# Substitutions in a nanobody against an ABC transporter ATP-binding protein

The target is the organic solvent ABC transporter ATP-binding protein from Bacteroidota, or possibly one domain of it.

Target sequence: MTGKTANNDVVIRVSDLYKTFDDNQVLGGVSFRLNRGETLAILGRSGQGKSVLIKCIVRLILPDAGSIDVLDQDVLRLEEKELNELRIRVGYLFQEGALYDSMTLADNLMFPLSRNKPGLSRAEKEGLVEQTLKSVDLFEDKDKMPAELSGGMRKRAGLARTLVLQPEIILYDEPTTGLDPYTARDINELIIRIQEIYNVSSIVVTHDLKCTRKVSDRVVILQNGNFIARGSYEELENHTDEMIRNYFI

Starting nanobody, numbered sequentially like the target: QVQLVESGGGLVQPGGSLRLSCAASGFTSDIKMMAWFRQAPGKEREGVSWLIIRNGKATYVDSVKDRFTISRHNANNTVYLQMNMLKPEDTAIYYCAAGRIIILDGKAEDFAYWGQGTQVTVSS

Structure prediction before any mutation:
């Protein structure tokens, strides 16, 4: 046995992951791990490789080579039923959350619970909805329709809809892109609070330096399909290589 | 199916200690929380302590904080409640509960599985 494979410390392990679209190699053999309770930021310009990487993790995109272990499961070998069950435990927050305009905020959270957790009692589901809305500061707005929500409230509501299934891992795809500075700050604070309350493990794909500094425990920089640097935000901001430092100006 | 059996109750003098045990059978990955509840004569059933299985985080109602400790031993699927500095007000039937969701300070209706209870009497 070449080493300890304890699942308590590592929740995602990606090894030598390759992906090419036609002539464009987007991932050129990337490797990393996500530790339990850790927030890893994947920093990079343009964002094309970053989103592809996290889509491979939930098998929305098939890699050309490499391996992906999530919660001790080999994702590339899962049958469709097992994959759907994994995707309940791994929340994926797209750049734009979708709410059903014909449902209240509370019903928007209840809907995925009823579909994905049919064995829970009514009391259990109602408790989850209440607690989740409180965690994102939207409980007082539970009976509002999406049209009555501000842009920042819609963003928090989309996150609440992901959170209500109580995932173990959350993948954030550009969570602050396109937001004004105040709304972006509120989202960053929310990401931190969610990690503290629920002890979730997170990957944040972003080009936003303020987000990266605020939410991450570790940073990796993706450029031209490869990780060119790894470390804390401070270590990379003060890196000896000027090319690395230039990401932080 | 999940079955919970409490033990360790009894009669104790004020200031004394007891350790309650909850033996779980059929414990599956669907169980997200364990908790202890109690019901004193003429009172509603109340939560005492909650334990999140995934990370081992424990919480307590204020009246027992620093006196009671909830813990778990994975090897034998047993959850414990160590009760120290017992007071007459702690006299109650103590119940072990298991839940399928993570609920902070969860109420009785948030828990799917229950033990039969064990009596703790603190005589003055």
């Amino acid at each position: 046995m070449t080493g300890k494979t304890a699942n308590n410390d590592v929740v995602i392990r990606v090894s030598d992951l390759y992906k090419t679209f036609d002539d464009n190699q987007v991932l050129g053999g990337v490797s990393f791990r996500l530790n339990r309770g850790e927030t890893l930021a994947i920093l990079g310009r343009s964002g094309q490789g970053k989103s592809v990487l996290i889509k491979c993790i939930v098998r929305l995109i098939l890699p050309d080579a490499g391996s992906i272990d999530v919660l001790d499961q080999d994702v590339l070998r899962l049958e469709e039923k097992e994959l759907n069950e994994l995707r309940i435990r791994v929340g994926y927050l797209f750049q734009e959350g979708a709410l059903y305009d014909s449902m209240t905020l509370a019903d928007n959270l209840m809907f995925p619970l009823s579909r994905n957790k049919p064995g829970l009692s009514r009391a259990e589901k109602e408790g989850l909805v209440e607690q989740t809305l409180k965690s994102v500061d939207l409980f007082e707005d539970k009976d509002k329709m999406p049209a009555e929500l501000s842009g920042g409230m819609r963003k928090r509501a989309g996150l609440a809809r992901t959170l209500v299934l109580q995932p173990e891992i959350i993948l954030y795809d550009e969570p602050t892109t396109g937001l004004d500075p105040y709304t972006a700050r509120d989202i960053n604070e929310l990401i931190i609070r969610i990690q503290e309350i629920y002890n979730v493990s997170s990957i944040v794909v972003t080009h936003d330096l303020k987000c990266t500094r605020k939410v991450s425990d570790r940073v990796v920089i993706l450029q031209n399909g490869n990780f060119i640097a790894r470390g804390s935000y401070e270590e990379l901001e003060n890196h000896t290589d000027e090319m690395i430092r230039n990401y932080f100006i | 199916q999940v079955q919970l059996v409490e033990s360790g109750g009894g009669l104790v003098q004020p200031g004394g200690s007891l350790r309650l045990s909850c033996a779980a059978s059929g414990f599956t990955s669907d169980i997200k929380m364990m908790a202890w509840f109690r019901q004193a004569p003429g009172k509603e059933r109340e939560g005492v302590s909650w334990l999140i299985i995934r990370n081992g985080k424990a919480t307590y109602v204020d009246s027992v904080k620093d006196r009671f400790t909830i813990s778990r031993h994975n090897a034998n699927n047993t959850v414990y409640l160590q009760m120290n500095m017992l007071k007459p007000e702690d006299t109650a039937i103590y119940y072990c509960a298991a839940g399928r969701i993570i609920i902070l300070d969860g109420k009785a209706e948030d828990f799917a599985y229950w033990g039969q209870g064990t009596q703790v009497t603190v005589s003055s």

All structures and binding outcomes here are computed predictions, not measurements.

Trial 1. I103V appears neutral for predicted binding. In the binder's CDR3, isoleucine and valine both rest against G127 in a target helix, so the extra carbon seems dispensable. Nearby, the binder's I102 loses a backbone hydrogen bond to target Q131 but gains contact with target Y198. The starting sequence remains the working design.

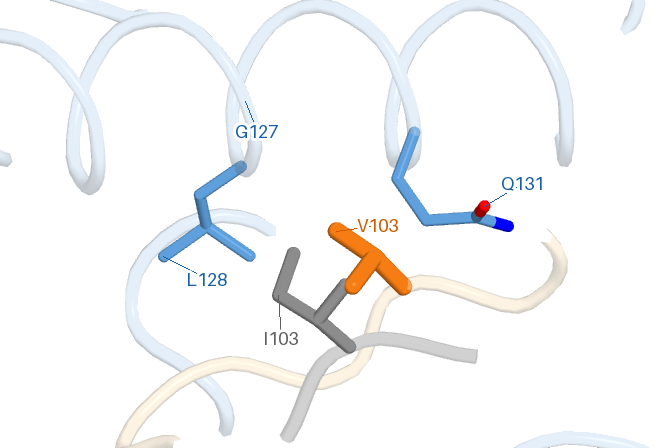
I103V beside target G127, L128 and Q131, with the old side chain gray, the new one orange and target residues blue. Each close-up shows one of several predicted models, with close polar atoms joined by dashes; only those that persist from model to model count as bonds in the text.

Trial 2. Carrying G99A and D105E, the binder is predicted to bind better than the working design. Neither CDR3 position touches the target steadily, before or after. Elsewhere, the binder's R54 gains a hydrogen bond to the backbone of target Q166 and its K57 meets target N199, while some CDR3 contacts with the target helix fade. Alanine is less flexible than glycine and may steady the loop, but neither substitution is tested alone. Both enter the working design.

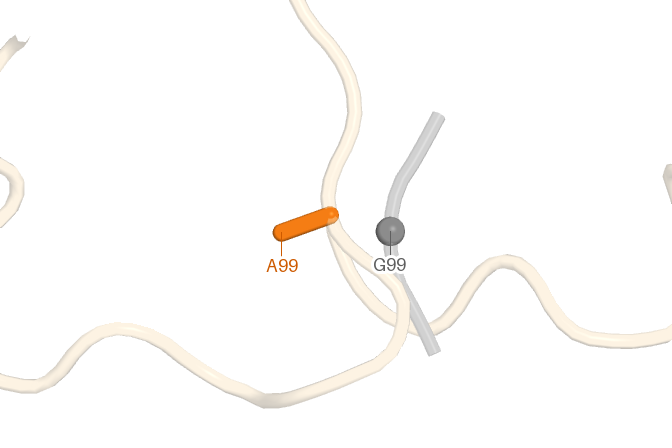
G99A, with no target residue close enough to be drawn.

Trial 3. If the binder is given R54S, I101L and I103P, it will likely bind far worse. In CDR2, serine loses the hydrogen bonds that R54 makes to the backbone of target Q166 and Y198. In CDR3, I101 nestles against target L120 and L128, whereas leucine only skims the surface, and proline at 103 may constrain the loop. The whole binder shifts on the target, and the blame cannot be divided. The substitutions are dropped.

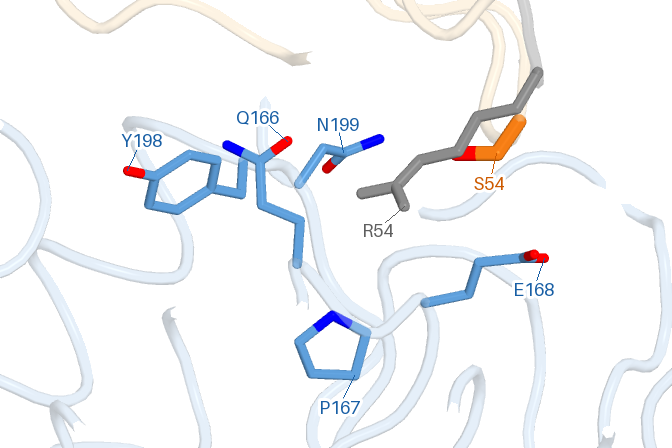
R54S with target Q166, P167, E168, Y198 and N199.

Trial 4. Put simply, D110L makes the binder stick more tightly in the prediction. The CDR3 aspartate has no steady partner, whereas leucine lies against target G127. Glycine leaves an exposed patch of helix that a nonpolar side chain can cover, and removing an acid near target E124 may also help. The binder's K107 also gains a salt bridge to target E130, though it comes near the like-charged target K134. D110L joins the working design.

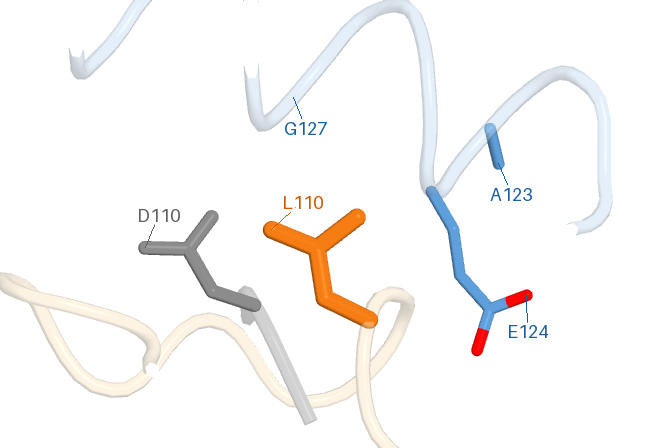
D110L with target A123, E124 and G127.

Trial 5. Carrying S29G, R54Y and L110S, the binder is impaired in predicted binding relative to the working design. Position 29, in CDR1, makes no steady contact either way. Tyrosine at 54 keeps the contact with target E168 and the hydrogen bond to target Y198, but loses the bond to the backbone of target P167. Serine at 110 leaves target G127, and the salt bridge from binder K107 disappears. Any of these losses could matter, and the working design stands.

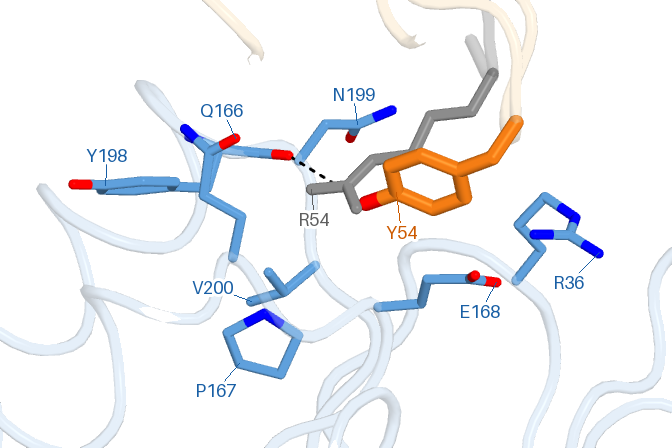
R54Y with target R36, Q166, P167, E168, Y198, N199 and V200.

Trial 6. The binder bearing I103V is expected to stick about as well as the working design. In this background, either side chain merely grazes target Q131, so there is little to lose by shortening it. The binder's I102 gains contact with target Q166 without evident benefit, and the substitution is not kept.

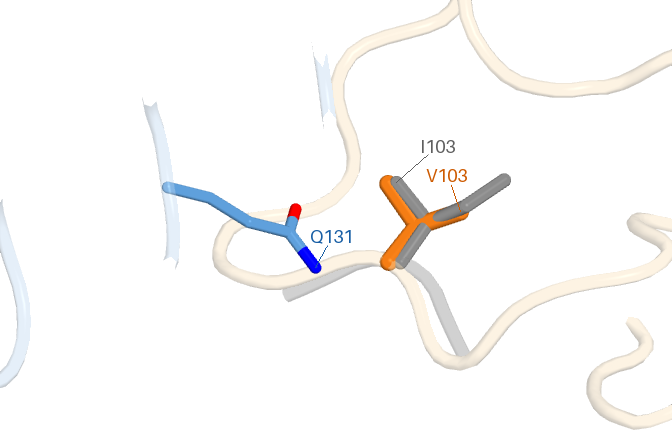
I103V beside target Q131.

Trial 7. K57Y with L104S appears to compromise predicted binding. Tyrosine at 57, in CDR2, reaches target N199, where lysine only brushes target E196 and I197. Serine at 104, in CDR3, keeps the backbone hydrogen bond to target Q131 but gives up leucine's snug fit against Q131, I197 and Y198. Losing that largely nonpolar contact is a plausible cause, though the pair is not separated. Neither is retained.

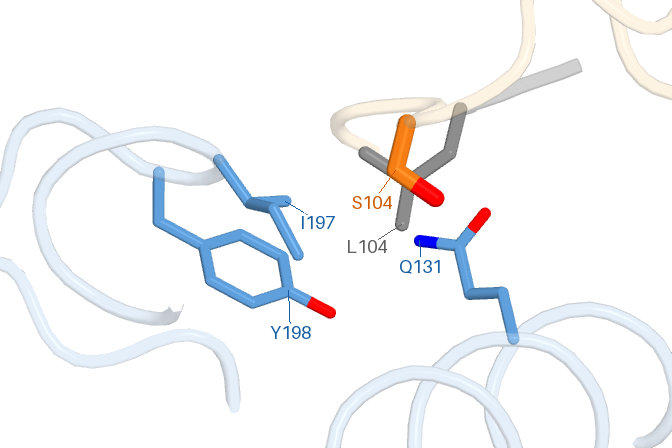
L104S with target Q131, I197 and Y198.

Trial 8. Carrying R54K and K107S, the binder is predicted to bind worse than the working design. Lysine at 54 still touches target E168, but loses the hydrogen bonds to the backbone of target P167 and Y198 and sits near the positive target R89. Arginine's broad guanidinium group can span several carbonyls, so charge alone may not be enough here. Serine at 107 also forfeits the salt bridge to target E130. Both are discarded.

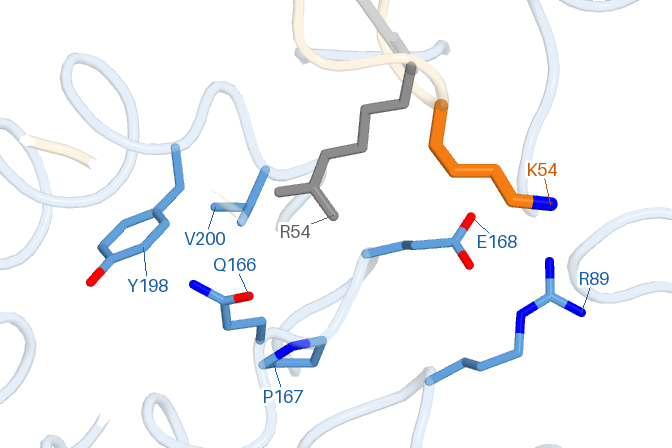
R54K with target R89, Q166, P167, E168, Y198 and V200.

Trial 9. If the binder is given N55S, it will likely bind much as before. Asparagine and serine at this CDR2 position both lean against N199 in a target loop, suggesting that the contact does not need an amide. The working design keeps N55.

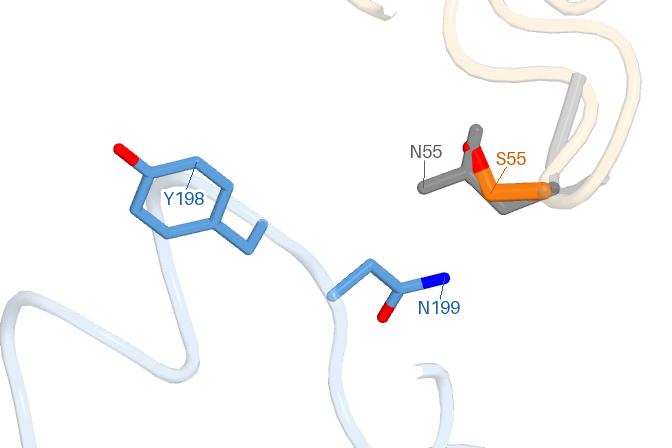
N55S with target Y198 and N199.

Trial 10. R100D with I103M makes the modelled binder stick far less tightly. In CDR3, R100 forms a hydrogen bond to the backbone of target G119, lies along target L120 and makes a salt bridge with target E124. Aspartate loses all of this and puts a negative charge beside E124. Methionine at 103 only grazes target Q131, as isoleucine does, so the charge reversal is the likelier cause. Neither is carried forward.

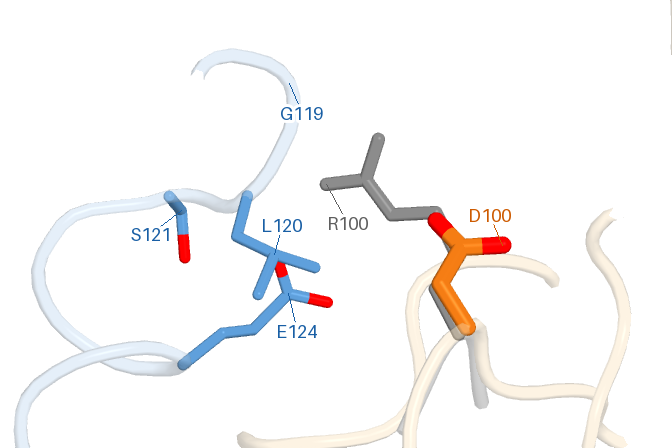
R100D with target G119, L120, S121 and E124.

Trial 11. Carrying I101H, K107N and A112Q, the binder is greatly impaired in predicted binding. Histidine at 101 still touches target L120 and L128, but its polar ring may suit these leucines less well than isoleucine does. Asparagine at 107 loses the salt bridge to target E130. Glutamine at 112, also in CDR3, adds a hydrogen bond to target E124, yet the combination fares poorly despite it. The working design is unchanged.

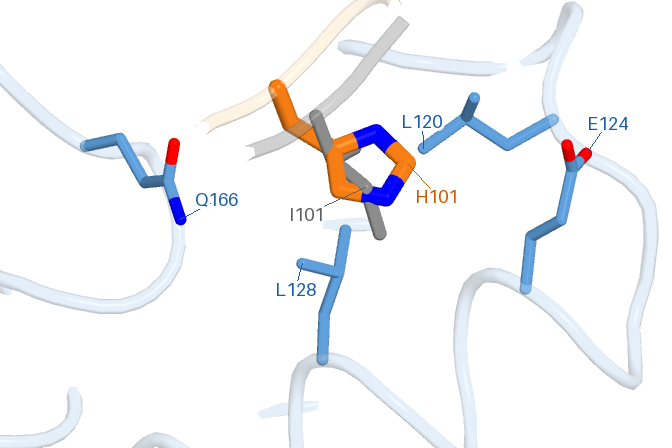
I101H with target L120, E124, L128 and Q166.

Trial 12. The binder bearing M33A, I103V and G106L is expected to stick better than the working design. Neither position 33 in CDR1 nor 106 in CDR3 contacts the target steadily, and valine at 103 just brushes target Q131. Elsewhere, binder E105 gains a salt bridge to target K134, binder R54 meets target N199 and binder I102 meets target Q166, while binder I101 and L110 slip off target E124 and G127, respectively. Since I103V alone is neutral, the other substitutions may be reshaping the loops, although the contacts do not show how. All three enter the working design.

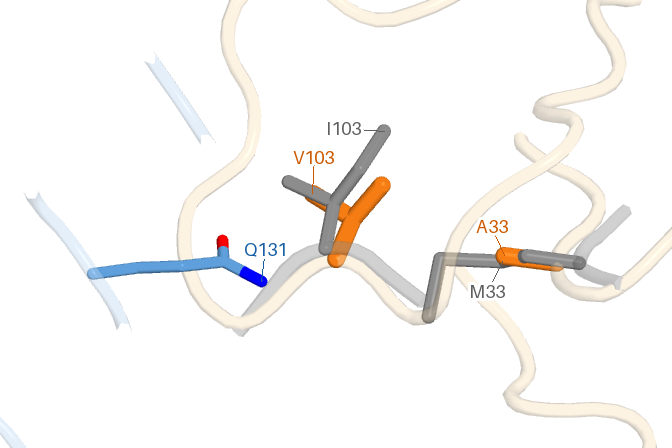
I103V and M33A, with target Q131.

Trial 13. E109G with L110K appears to compromise predicted binding severely. Glycine at 109 loses most of glutamate's contact with target A123 and may loosen CDR3. Lysine at 110 reaches target G127 and forms a hydrogen bond to target Q131, where leucine now only skims the helix. The contacts alone do not explain so large a drop, though holding a charge against the helix may be costly. Both are dropped.

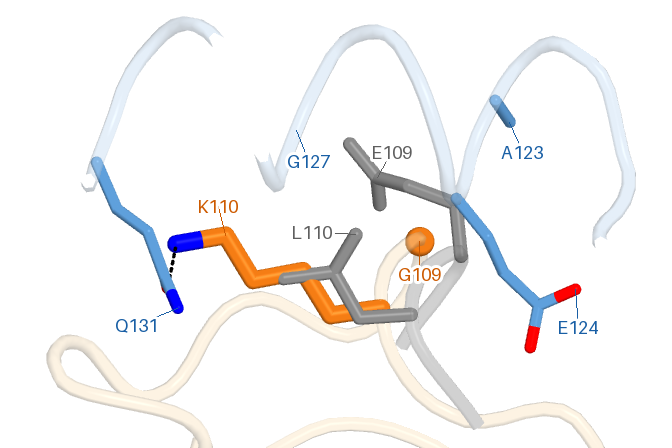
L110K and E109G with target A123, E124, G127 and Q131.

Trial 14. Carrying I101M and I102Y, the binder is predicted to bind worse than the working design. Methionine keeps the contacts with target L120 and L128 and extends to target K117 and Q166. Tyrosine preserves the backbone hydrogen bonds to target Q131 and Q166 and reaches target Y198. However, the binder's R54 loses its hold on target Q166, P167 and E168, so the changes in CDR3 may displace a more valuable contact. Neither is kept.

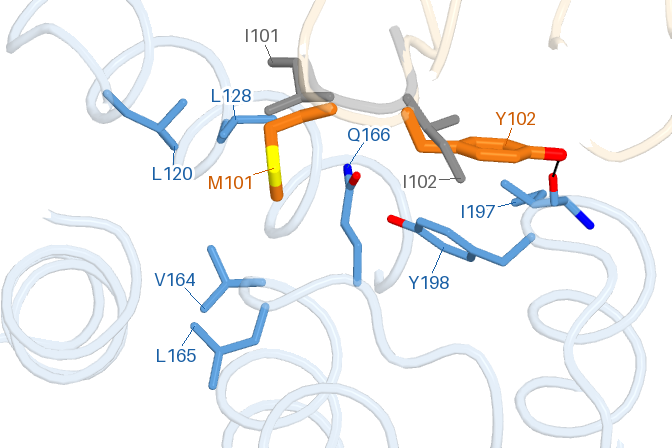
I101M and I102Y with target L120, L128, V164, L165, Q166, I197 and Y198.

Trial 15. If the binder is given N55K, it will likely bind no differently. Lysine maintains the contact with target N199 and adds a hydrogen bond to the backbone of target E196, which may only repay the cost of immobilizing a flexible side chain. The working design stays as it is.

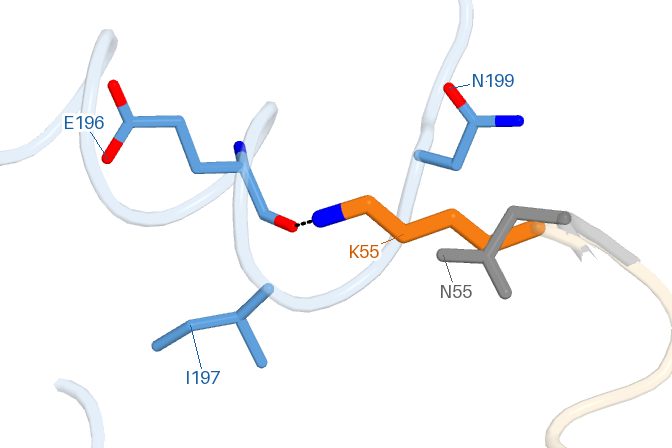
N55K with target E196, I197 and N199.

The best design overall comes from trial 12 and carries M33A, G99A, I103V, D105E, G106L and D110L. It is predicted to bind far better than the starting nanobody, with a confidently modelled interface.

Final sequence: QVQLVESGGGLVQPGGSLRLSCAASGFTSDIKAMAWFRQAPGKEREGVSWLIIRNGKATYVDSVKDRFTISRHNANNTVYLQMNMLKPEDTAIYYCAAARIIVLELKAELFAYWGQGTQVTVSS

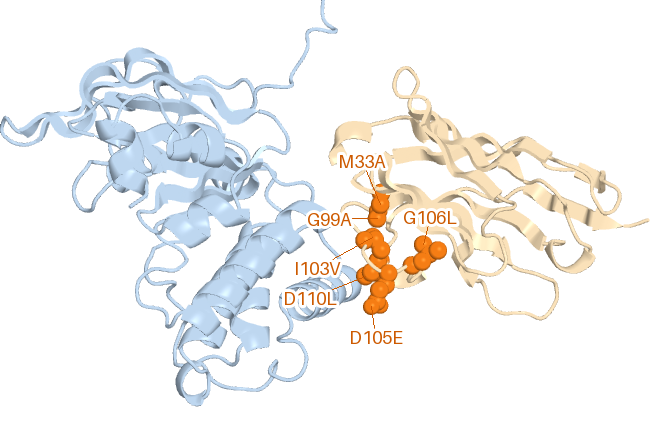
The final complex, with the target pale blue, the binder pale orange and side chains that differ from the start as orange spheres.

The predictions favor a binder that lays CDR3 along the target helix from A123 to K134 while CDR2 holds the adjoining loops. On the binder, they favor arginine at 54 for the target backbone at Q166, P167 and Y198, and arginine at 100 for target G119 and E124. Isoleucine at 101 suits target L120 and L128, leucine at 104 suits target I197 and Y198, and the backbone at 102 and 104 bonds to target Q131. Binder E105 and K107 complement target K134 and E130, binder E109 rests on target A123, and leucine is preferred to aspartate at 110. Binder position 55 tolerates serine or lysine, and 103 tolerates valine.

The predictions disfavor an acid at binder position 100, replacing R54, I101 or K107, shrinking L104, enlarging I102, and pairing glycine at 109 with lysine at 110. These warnings all come from combined substitutions, so each is an inference. Added contacts do not reliably improve predicted binding, especially when they come at the expense of either arginine.